# Fitting a minibinder around a tyrosine

A tyrosine sits on one helix of tRNA 2-thiouridine synthesizing protein E from Desulfobulbaceae, offering an aromatic ring and a hydroxyl group. Our 77-residue minibinder faces this residue and the surrounding helices and loops.

The target: MATIEHNGKSYEVDEDGFLLNGSESWDDNWVSYVKGVEGIGDLTEEHKKVIDALQEYYKKNGIAPMVRILSKTTGFPLKRIYELFPSGPGKGACKMAGLPKPTGCV

The starting binder: QNYSEKYLDRLAKRLVKKMAEFSINMVRDLAEMTNLGYQYDFAVNILEMFEVDITDEDDIKFLAIQLKKHAKKYLAQ

Structure prediction before any mutation:
Amino acid sequence: MATIEHNGKSYEVDEDGFLLNGSESWDDNWVSYVKGVEGIGDLTEEHKKVIDALQEYYKKNGIAPMVRILSKTTGFPLKRIYELFPSGPGKGACKMAGLPKPTGCV
Amino acid sequence: QNYSEKYLDRLAKRLVKKMAEFSINMVRDLAEMTNLGYQYDFAVNILEMFEVDITDEDDIKFLAIQLKKHAKKYLAQ
Repeated sequence: MATIEHNGKSYEVDEDGFLLNGSESWDDNWVSYVKGVEGIGDLTEEHKKVIDALQEYYKKNGIAPMVRILSKTTGFPLKRIYELFPSGPGKGACKMAGLPKPTGCV
Repeated sequence: QNYSEKYLDRLAKRLVKKMAEFSINMVRDLAEMTNLGYQYDFAVNILEMFEVDITDEDDIKFLAIQLKKHAKKYLAQ
């Protein structure tokens, strides 16, 4: 467990930088932090759509969606997801969405 | 099964090289997968991305295994 600070707010993260209390602490400031560390430029409505889809699926199912489900839900092919989140749907998009690190169960 | 294992192995090697030209992180994600269902799901998306017309479930399962194998080899060089 580690702590990071961004714009005066502290967040508890795991050893890979994933938010530990996402249901409680996730906010626009967290999104801004991940945008910076991932080197993502302007956040667009497409980015928001991916984040919303991840959060909704996780809330319902307790796990992150597989890439095919994410792609169908957003309408974005795999290539586009990697363009939006260069670190990929797991290390990039799930992290920004405030979900725990995806595990081998997915 | 519609394709030989040799063909699918060579295809997997070629696809990993194409993935690496697009995004090294895609290759890294593939190499790190430990769940066969997720590997299968990723393989289906890779086939769609590169417009490869393989639909047989057994062929896709074998390809998914070869994709991870070649991703790991690619990163080790």

Nothing here is measured in a lab: the structures are computed, and so is each mutant's effect. Below, residues numbered above 60 are the target's and those under 50 are the binder's. Each mutant is built on the best design so far and compared with it, and replacements carry forward only where stated.

## Along the binder's second and third helices

What does glutamine do in place of Asn45, a third-helix residue resting on the target's Leu78?

Prediction: The replacement is beneficial, and it carries forward. Gln45 keeps Leu78 and also reaches Arg68, an added contact that may explain the gain.

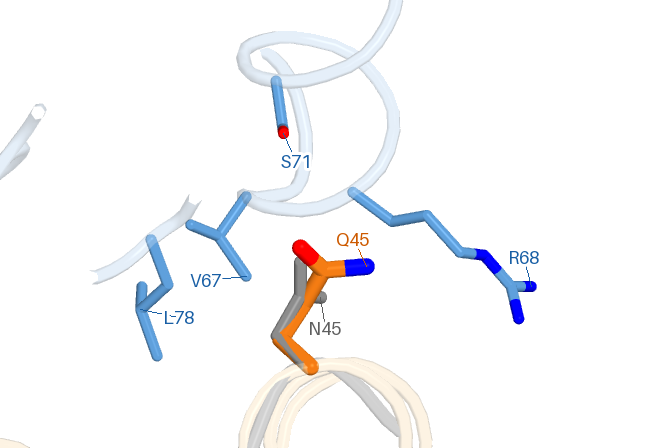
Glutamine (orange) in place of Asn45 (gray), with target residues Val67, Arg68, Ser71 and Leu78 in blue. Throughout, dashed lines are the polar contacts of just the one model drawn; some don't hold up in repeat predictions, and the text doesn't count them.

On the second helix, Asn25 hydrogen-bonds to the target's Pro86 backbone and touches Ser87. How does leucine fare in its place?

Prediction: The effect is deleterious. Leucine only grazes the target and cannot make that bond, a loss apparently not repaid by a new one from Arg28 to the Ser87 backbone.

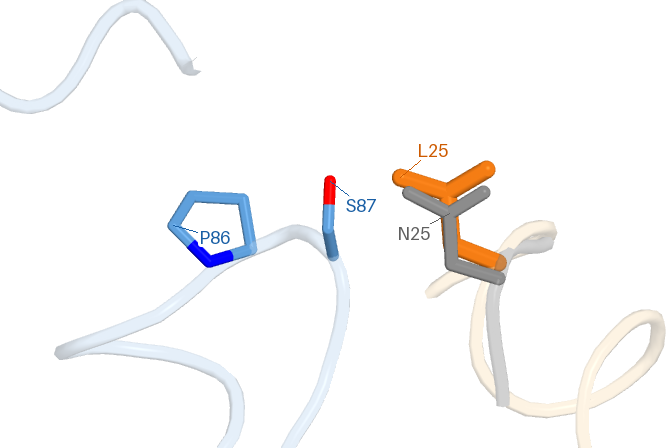
Leucine in place of Asn25, beside target Pro86 and Ser87.

In the third helix, Tyr38 lies against the target's Met66, Gly104 and Cys105. Asp41 touches Met66, forms a salt bridge with Arg68 and hydrogen-bonds to the Val67 and Arg68 backbone. What about histidine in place of Tyr38 and tryptophan in place of Asp41?

Prediction: Together they are strongly deleterious. His38 retains only Met66, while Trp41 trades the polar bonds for packing. Either could be responsible.

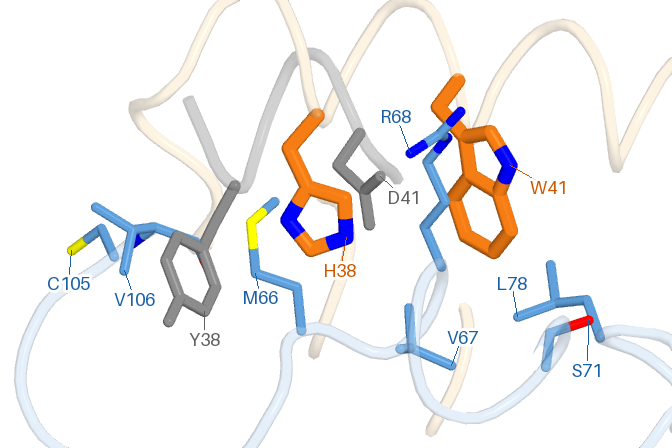
Histidine and tryptophan in place of Tyr38 and Asp41, near target Met66, Val67 and Arg68.

The second helix's Asp29 hydrogen-bonds to the target's tyrosine, Tyr82, and pairs with the charge of Lys91. What follows from glutamine in place of Asp29, plus leucine in place of Tyr38?

Prediction: This mutant is strongly deleterious. It cannot be placed reliably on the target, so there are no new contacts to interpret.

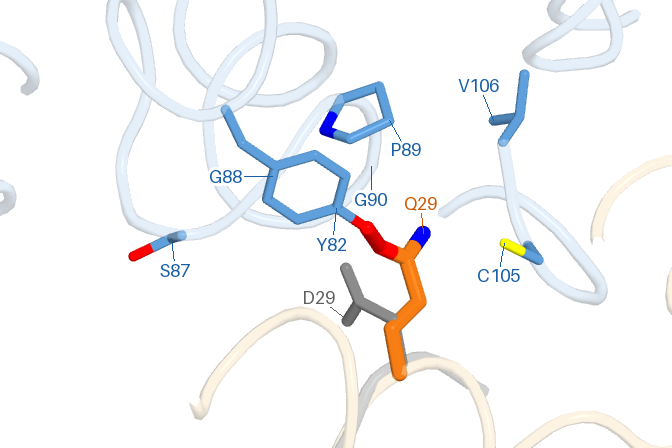
Glutamine in place of Asp29, near target Tyr82, Ser87 and Gly88.

And glutamine alone in place of Tyr38, against Met66, Gly104 and Cys105?

Prediction: It is beneficial and joins the best design so far. Gln38 keeps all three neighbours and adds hydrogen bonds to the Cys105 and Val106 backbone, which probably suits its amide. The binder's Asn35 also meets Gly104.

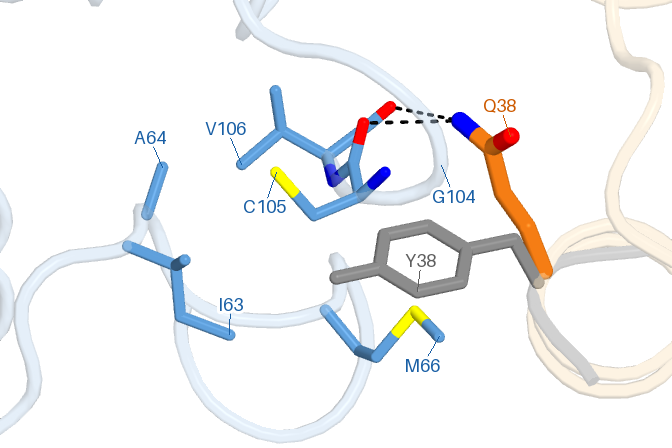
Glutamine in place of Tyr38, with target Met66, Gly104, Cys105 and Val106.

## The patch around Leu78 and Tyr82

From the third helix, Phe42 leans on the target's Leu78 and Tyr82. What happens with methionine in its place?

Prediction: The change is deleterious. Met42 holds Leu78 but loses Tyr82, suggesting that a flexible chain spans the pair less well than a ring.

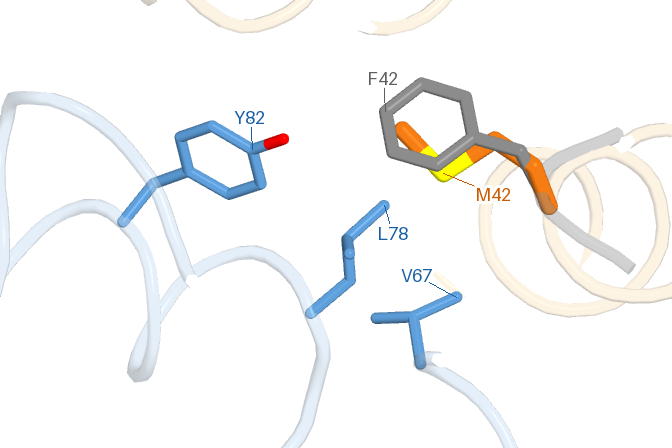
Methionine in place of Phe42, facing target Val67, Leu78 and Tyr82.

Phe22, on the first helix, covers the target's Lys79, Tyr82 and Glu83, while Ile46, on the third, just brushes Leu78. How about methionine in place of Phe22 and leucine in place of Ile46?

Prediction: The pair is strongly deleterious. Met22 reaches only Lys79, and Leu46 stays marginal. The lost ring is the likelier cause, though this mutant does not isolate it.

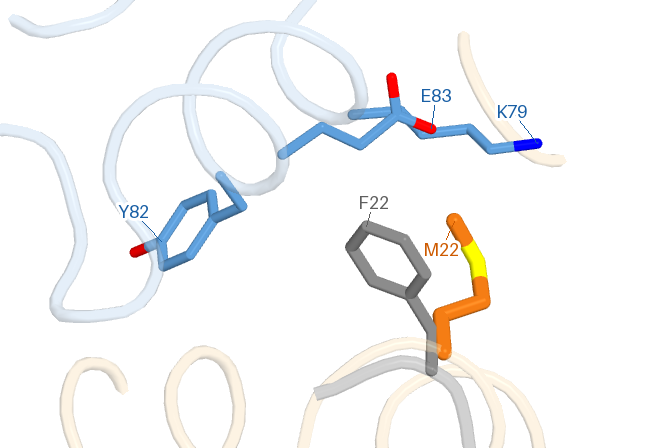
Methionine in place of Phe22, beside target Lys79, Tyr82 and Glu83.

What does leucine do in place of Met26, which meets Leu78 and Tyr82 from the second helix?

Prediction: The effect is neutral, and Met26 stays. Leucine loses Leu78 but keeps Tyr82, and new contacts from Phe42 to Val67 and Val106 may compensate.

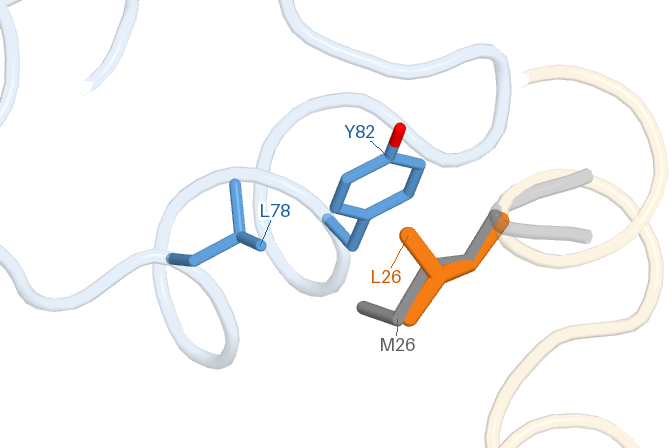
Leucine in place of Met26, with target Leu78 and Tyr82.

## The target's tail and Lys91

Gln38 bonds to the backbone of Cys105 and Val106 at the target's tail. How does methionine compare in its place?

Prediction: Methionine is deleterious. It preserves the packing against Met66, Gly104 and Cys105 but makes neither hydrogen bond, which points to the amide's value.

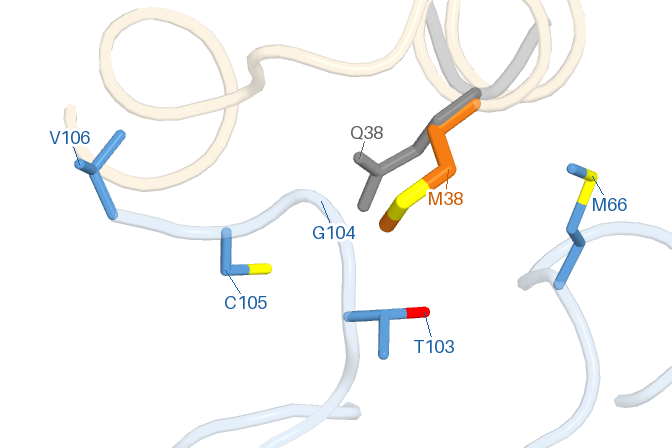
Methionine in place of Gln38, near target Met66, Gly104, Cys105 and Val106.

Glu32, on the second helix, forms a salt bridge with the target's Lys91. What if glutamine takes its place?

Prediction: The result is deleterious. Gln32 still hydrogen-bonds to Lys91 and is similar in size, so the missing negative charge is the likely cost.

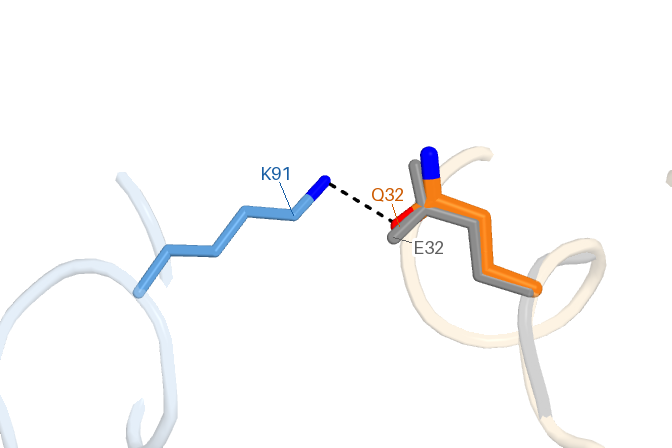
Glutamine in place of Glu32, opposite target Lys91.

What about methionine in place of Asp29, the partner of both Tyr82 and Lys91?

Prediction: This is strongly deleterious, leaving no dependable model of the complex. Methionine cannot reproduce the carboxylate's polar bonds, which may help position the binder.

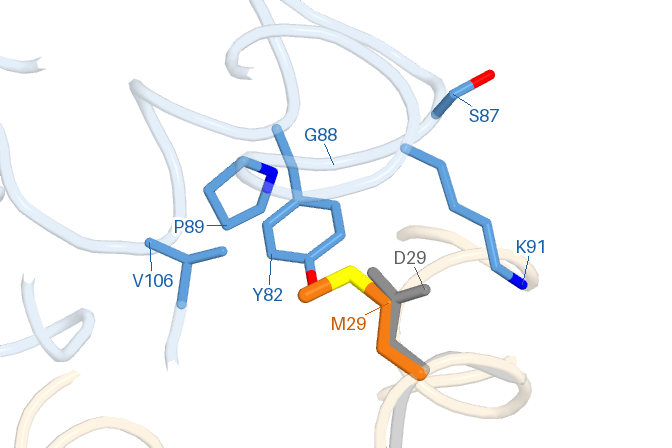
Methionine in place of Asp29, overlaid on the earlier design's pose near target Tyr82 and Lys91.

How does lysine fare in place of Gln38, with its bonds to Cys105 and Val106?

Prediction: Lysine is deleterious. It bonds to the Thr103 backbone instead. An amide can both donate and accept hydrogen bonds, whereas lysine only donates, perhaps a poorer match for this tail.

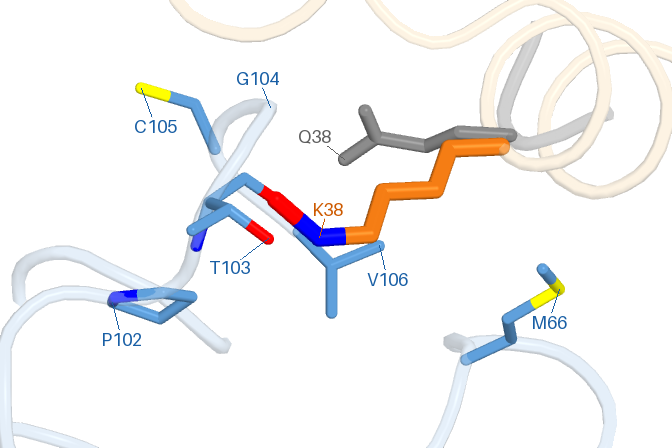
Lysine in place of Gln38, with target Met66, Thr103, Gly104 and Val106.

Gln38 holds the tail, while Ala43, on the same helix, has no lasting target contact. What comes of tyrosine in place of Gln38 and valine in place of Ala43?

Prediction: The combination is deleterious. Tyr38 bonds to the target's Ala64 backbone rather than the tail, and Val43 gains no partner. That fits glutamine's earlier advantage, though valine may contribute.

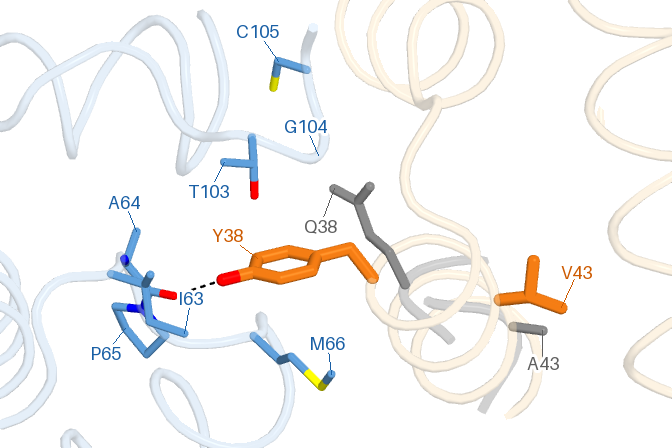
Tyrosine and valine in place of Gln38 and Ala43, with target Ala64, Met66 and Gly104.

## The rings facing Tyr82

Ser23, in a binder loop, skims Tyr82 and Pro86, and Phe42 spans Leu78 and Tyr82. What about histidine in place of Ser23 with leucine in place of Phe42?

Prediction: The effect is strongly deleterious. His23 gains backbone hydrogen bonds to Tyr82 and Pro86, but neither Leu42 nor Phe22 rests on Tyr82. The lost packing may outweigh the new bonds.

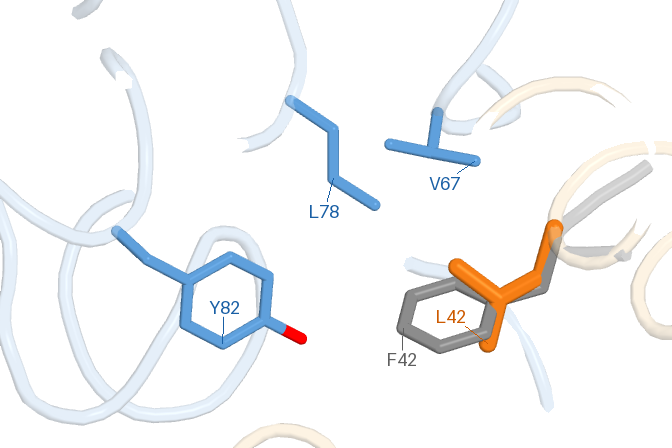
Leucine in place of Phe42 in the double mutant, near target Val67, Leu78 and Tyr82.

What does aspartate do in place of Phe22, the ring over Lys79, Tyr82 and Glu83?

Prediction: Aspartate is strongly deleterious. It forms a salt bridge with Lys79 but loses the other two, so broad packing seems to matter more here than charge pairing.

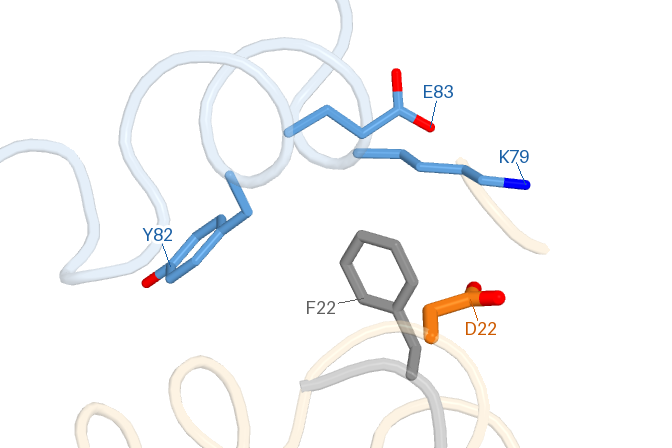
Aspartate in place of Phe22, beside target Lys79, Tyr82 and Glu83.

And leucine by itself in place of Phe42, against Leu78 and Tyr82?

Prediction: Even alone, it is strongly deleterious. Leu42 keeps only Leu78, and Gln38 loses its bond to Val106, hinting that the ring also helps seat its neighbours.

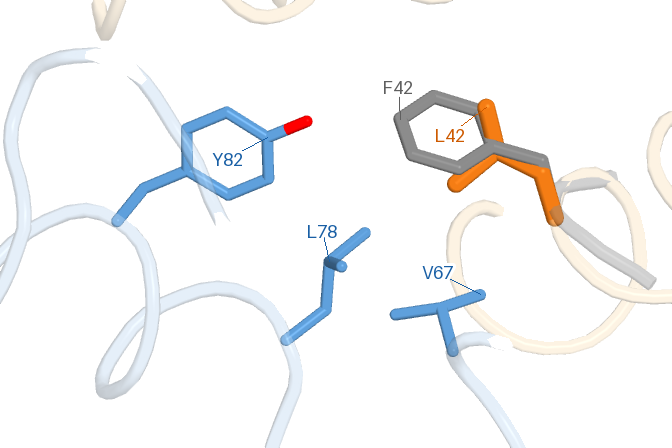
Leucine in place of Phe42, facing target Val67, Leu78 and Tyr82.

How does isoleucine fare in place of Phe42 on that same patch?

Prediction: It too is strongly deleterious. Ile42 touches Val67 and Leu78 but, like methionine and leucine, misses Tyr82. Being hydrophobic is apparently not enough.

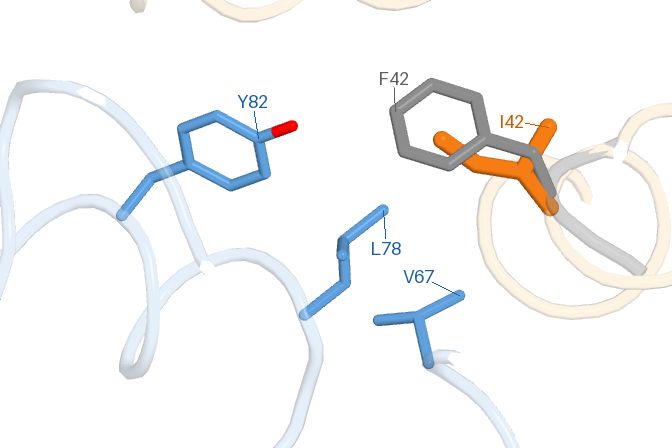
Isoleucine in place of Phe42, facing target Val67, Leu78 and Tyr82.

## Around Met66 and Arg68

On the third helix, Gly37 hardly reaches the target's Met66, and Gln45 touches Arg68 and Leu78. What happens with glutamate in place of Gly37 and alanine in place of Gln45?

Prediction: The pair is beneficial, and both carry forward. Glu37 settles against Met66, Ala45 keeps both neighbours, and Arg68 gains a contact with Val44 and a salt bridge with Glu48. Alanine may make room, and both newcomers favor helices, but their contributions cannot be separated.

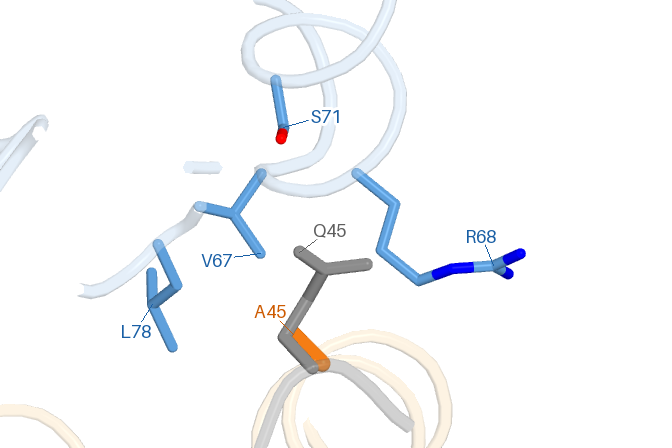
Alanine in place of Gln45, with target Val67, Arg68, Ser71 and Leu78.

Glu32 pairs with the target's Lys91, and Asp41 with Arg68 and the adjoining backbone. What about lysine in place of Glu32 and asparagine in place of Asp41?

Prediction: This mutant is strongly deleterious. Lys32 has no stable contact, Asn41 keeps its packing without the polar bonds, and Asp29 loses its salt bridge too. Removing acids opposite basic residues is the probable cause.

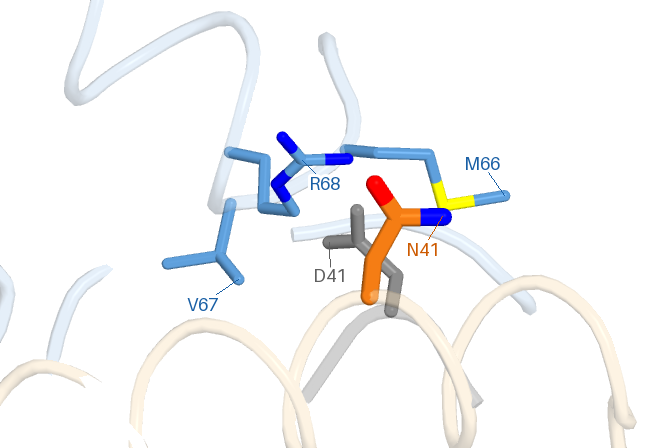
Asparagine in place of Asp41, near target Met66, Val67 and Arg68.

## The whole interface

The best design overall has glutamate in place of Gly37, glutamine in place of Tyr38 and alanine in place of Asn45. Together these are predicted to be strongly beneficial relative to the start, with a confidently modelled interface.

Its sequence: QNYSEKYLDRLAKRLVKKMAEFSINMVRDLAEMTNLEQQYDFAVAILEMFEVDITDEDDIKFLAIQLKKHAKKYLAQ

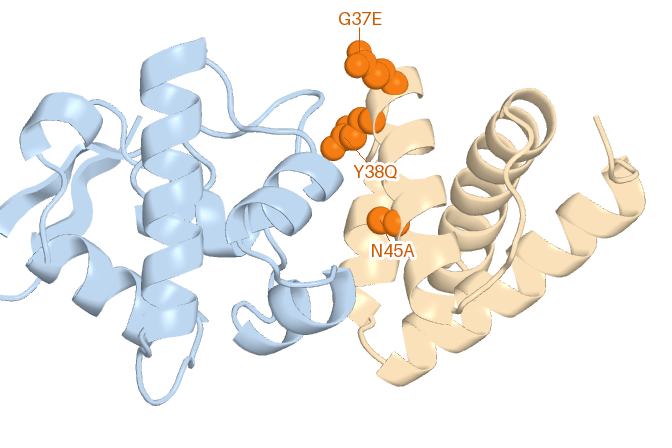
The final complex, with the target pale blue, the binder pale orange and side chains changed from the start as orange spheres.

The predictions favor a binder that flanks the target's Tyr82 with phenylalanines at 22 and 42, with either methionine or leucine at 26. They favor acids opposite the basic residues: Asp29 and Glu32 for Lys91, and probably Asp41 for Arg68, though it is only replaced in double mutants. Exposed target backbone suits the amides of Asn25 and Gln38, while Glu37 and Ala45 are favored as a pair. By the same predictions, avoid trading the rings for nonaromatic side chains, removing those negative charges, or giving up the amides' backbone hydrogen bonds for hydrophobic bulk.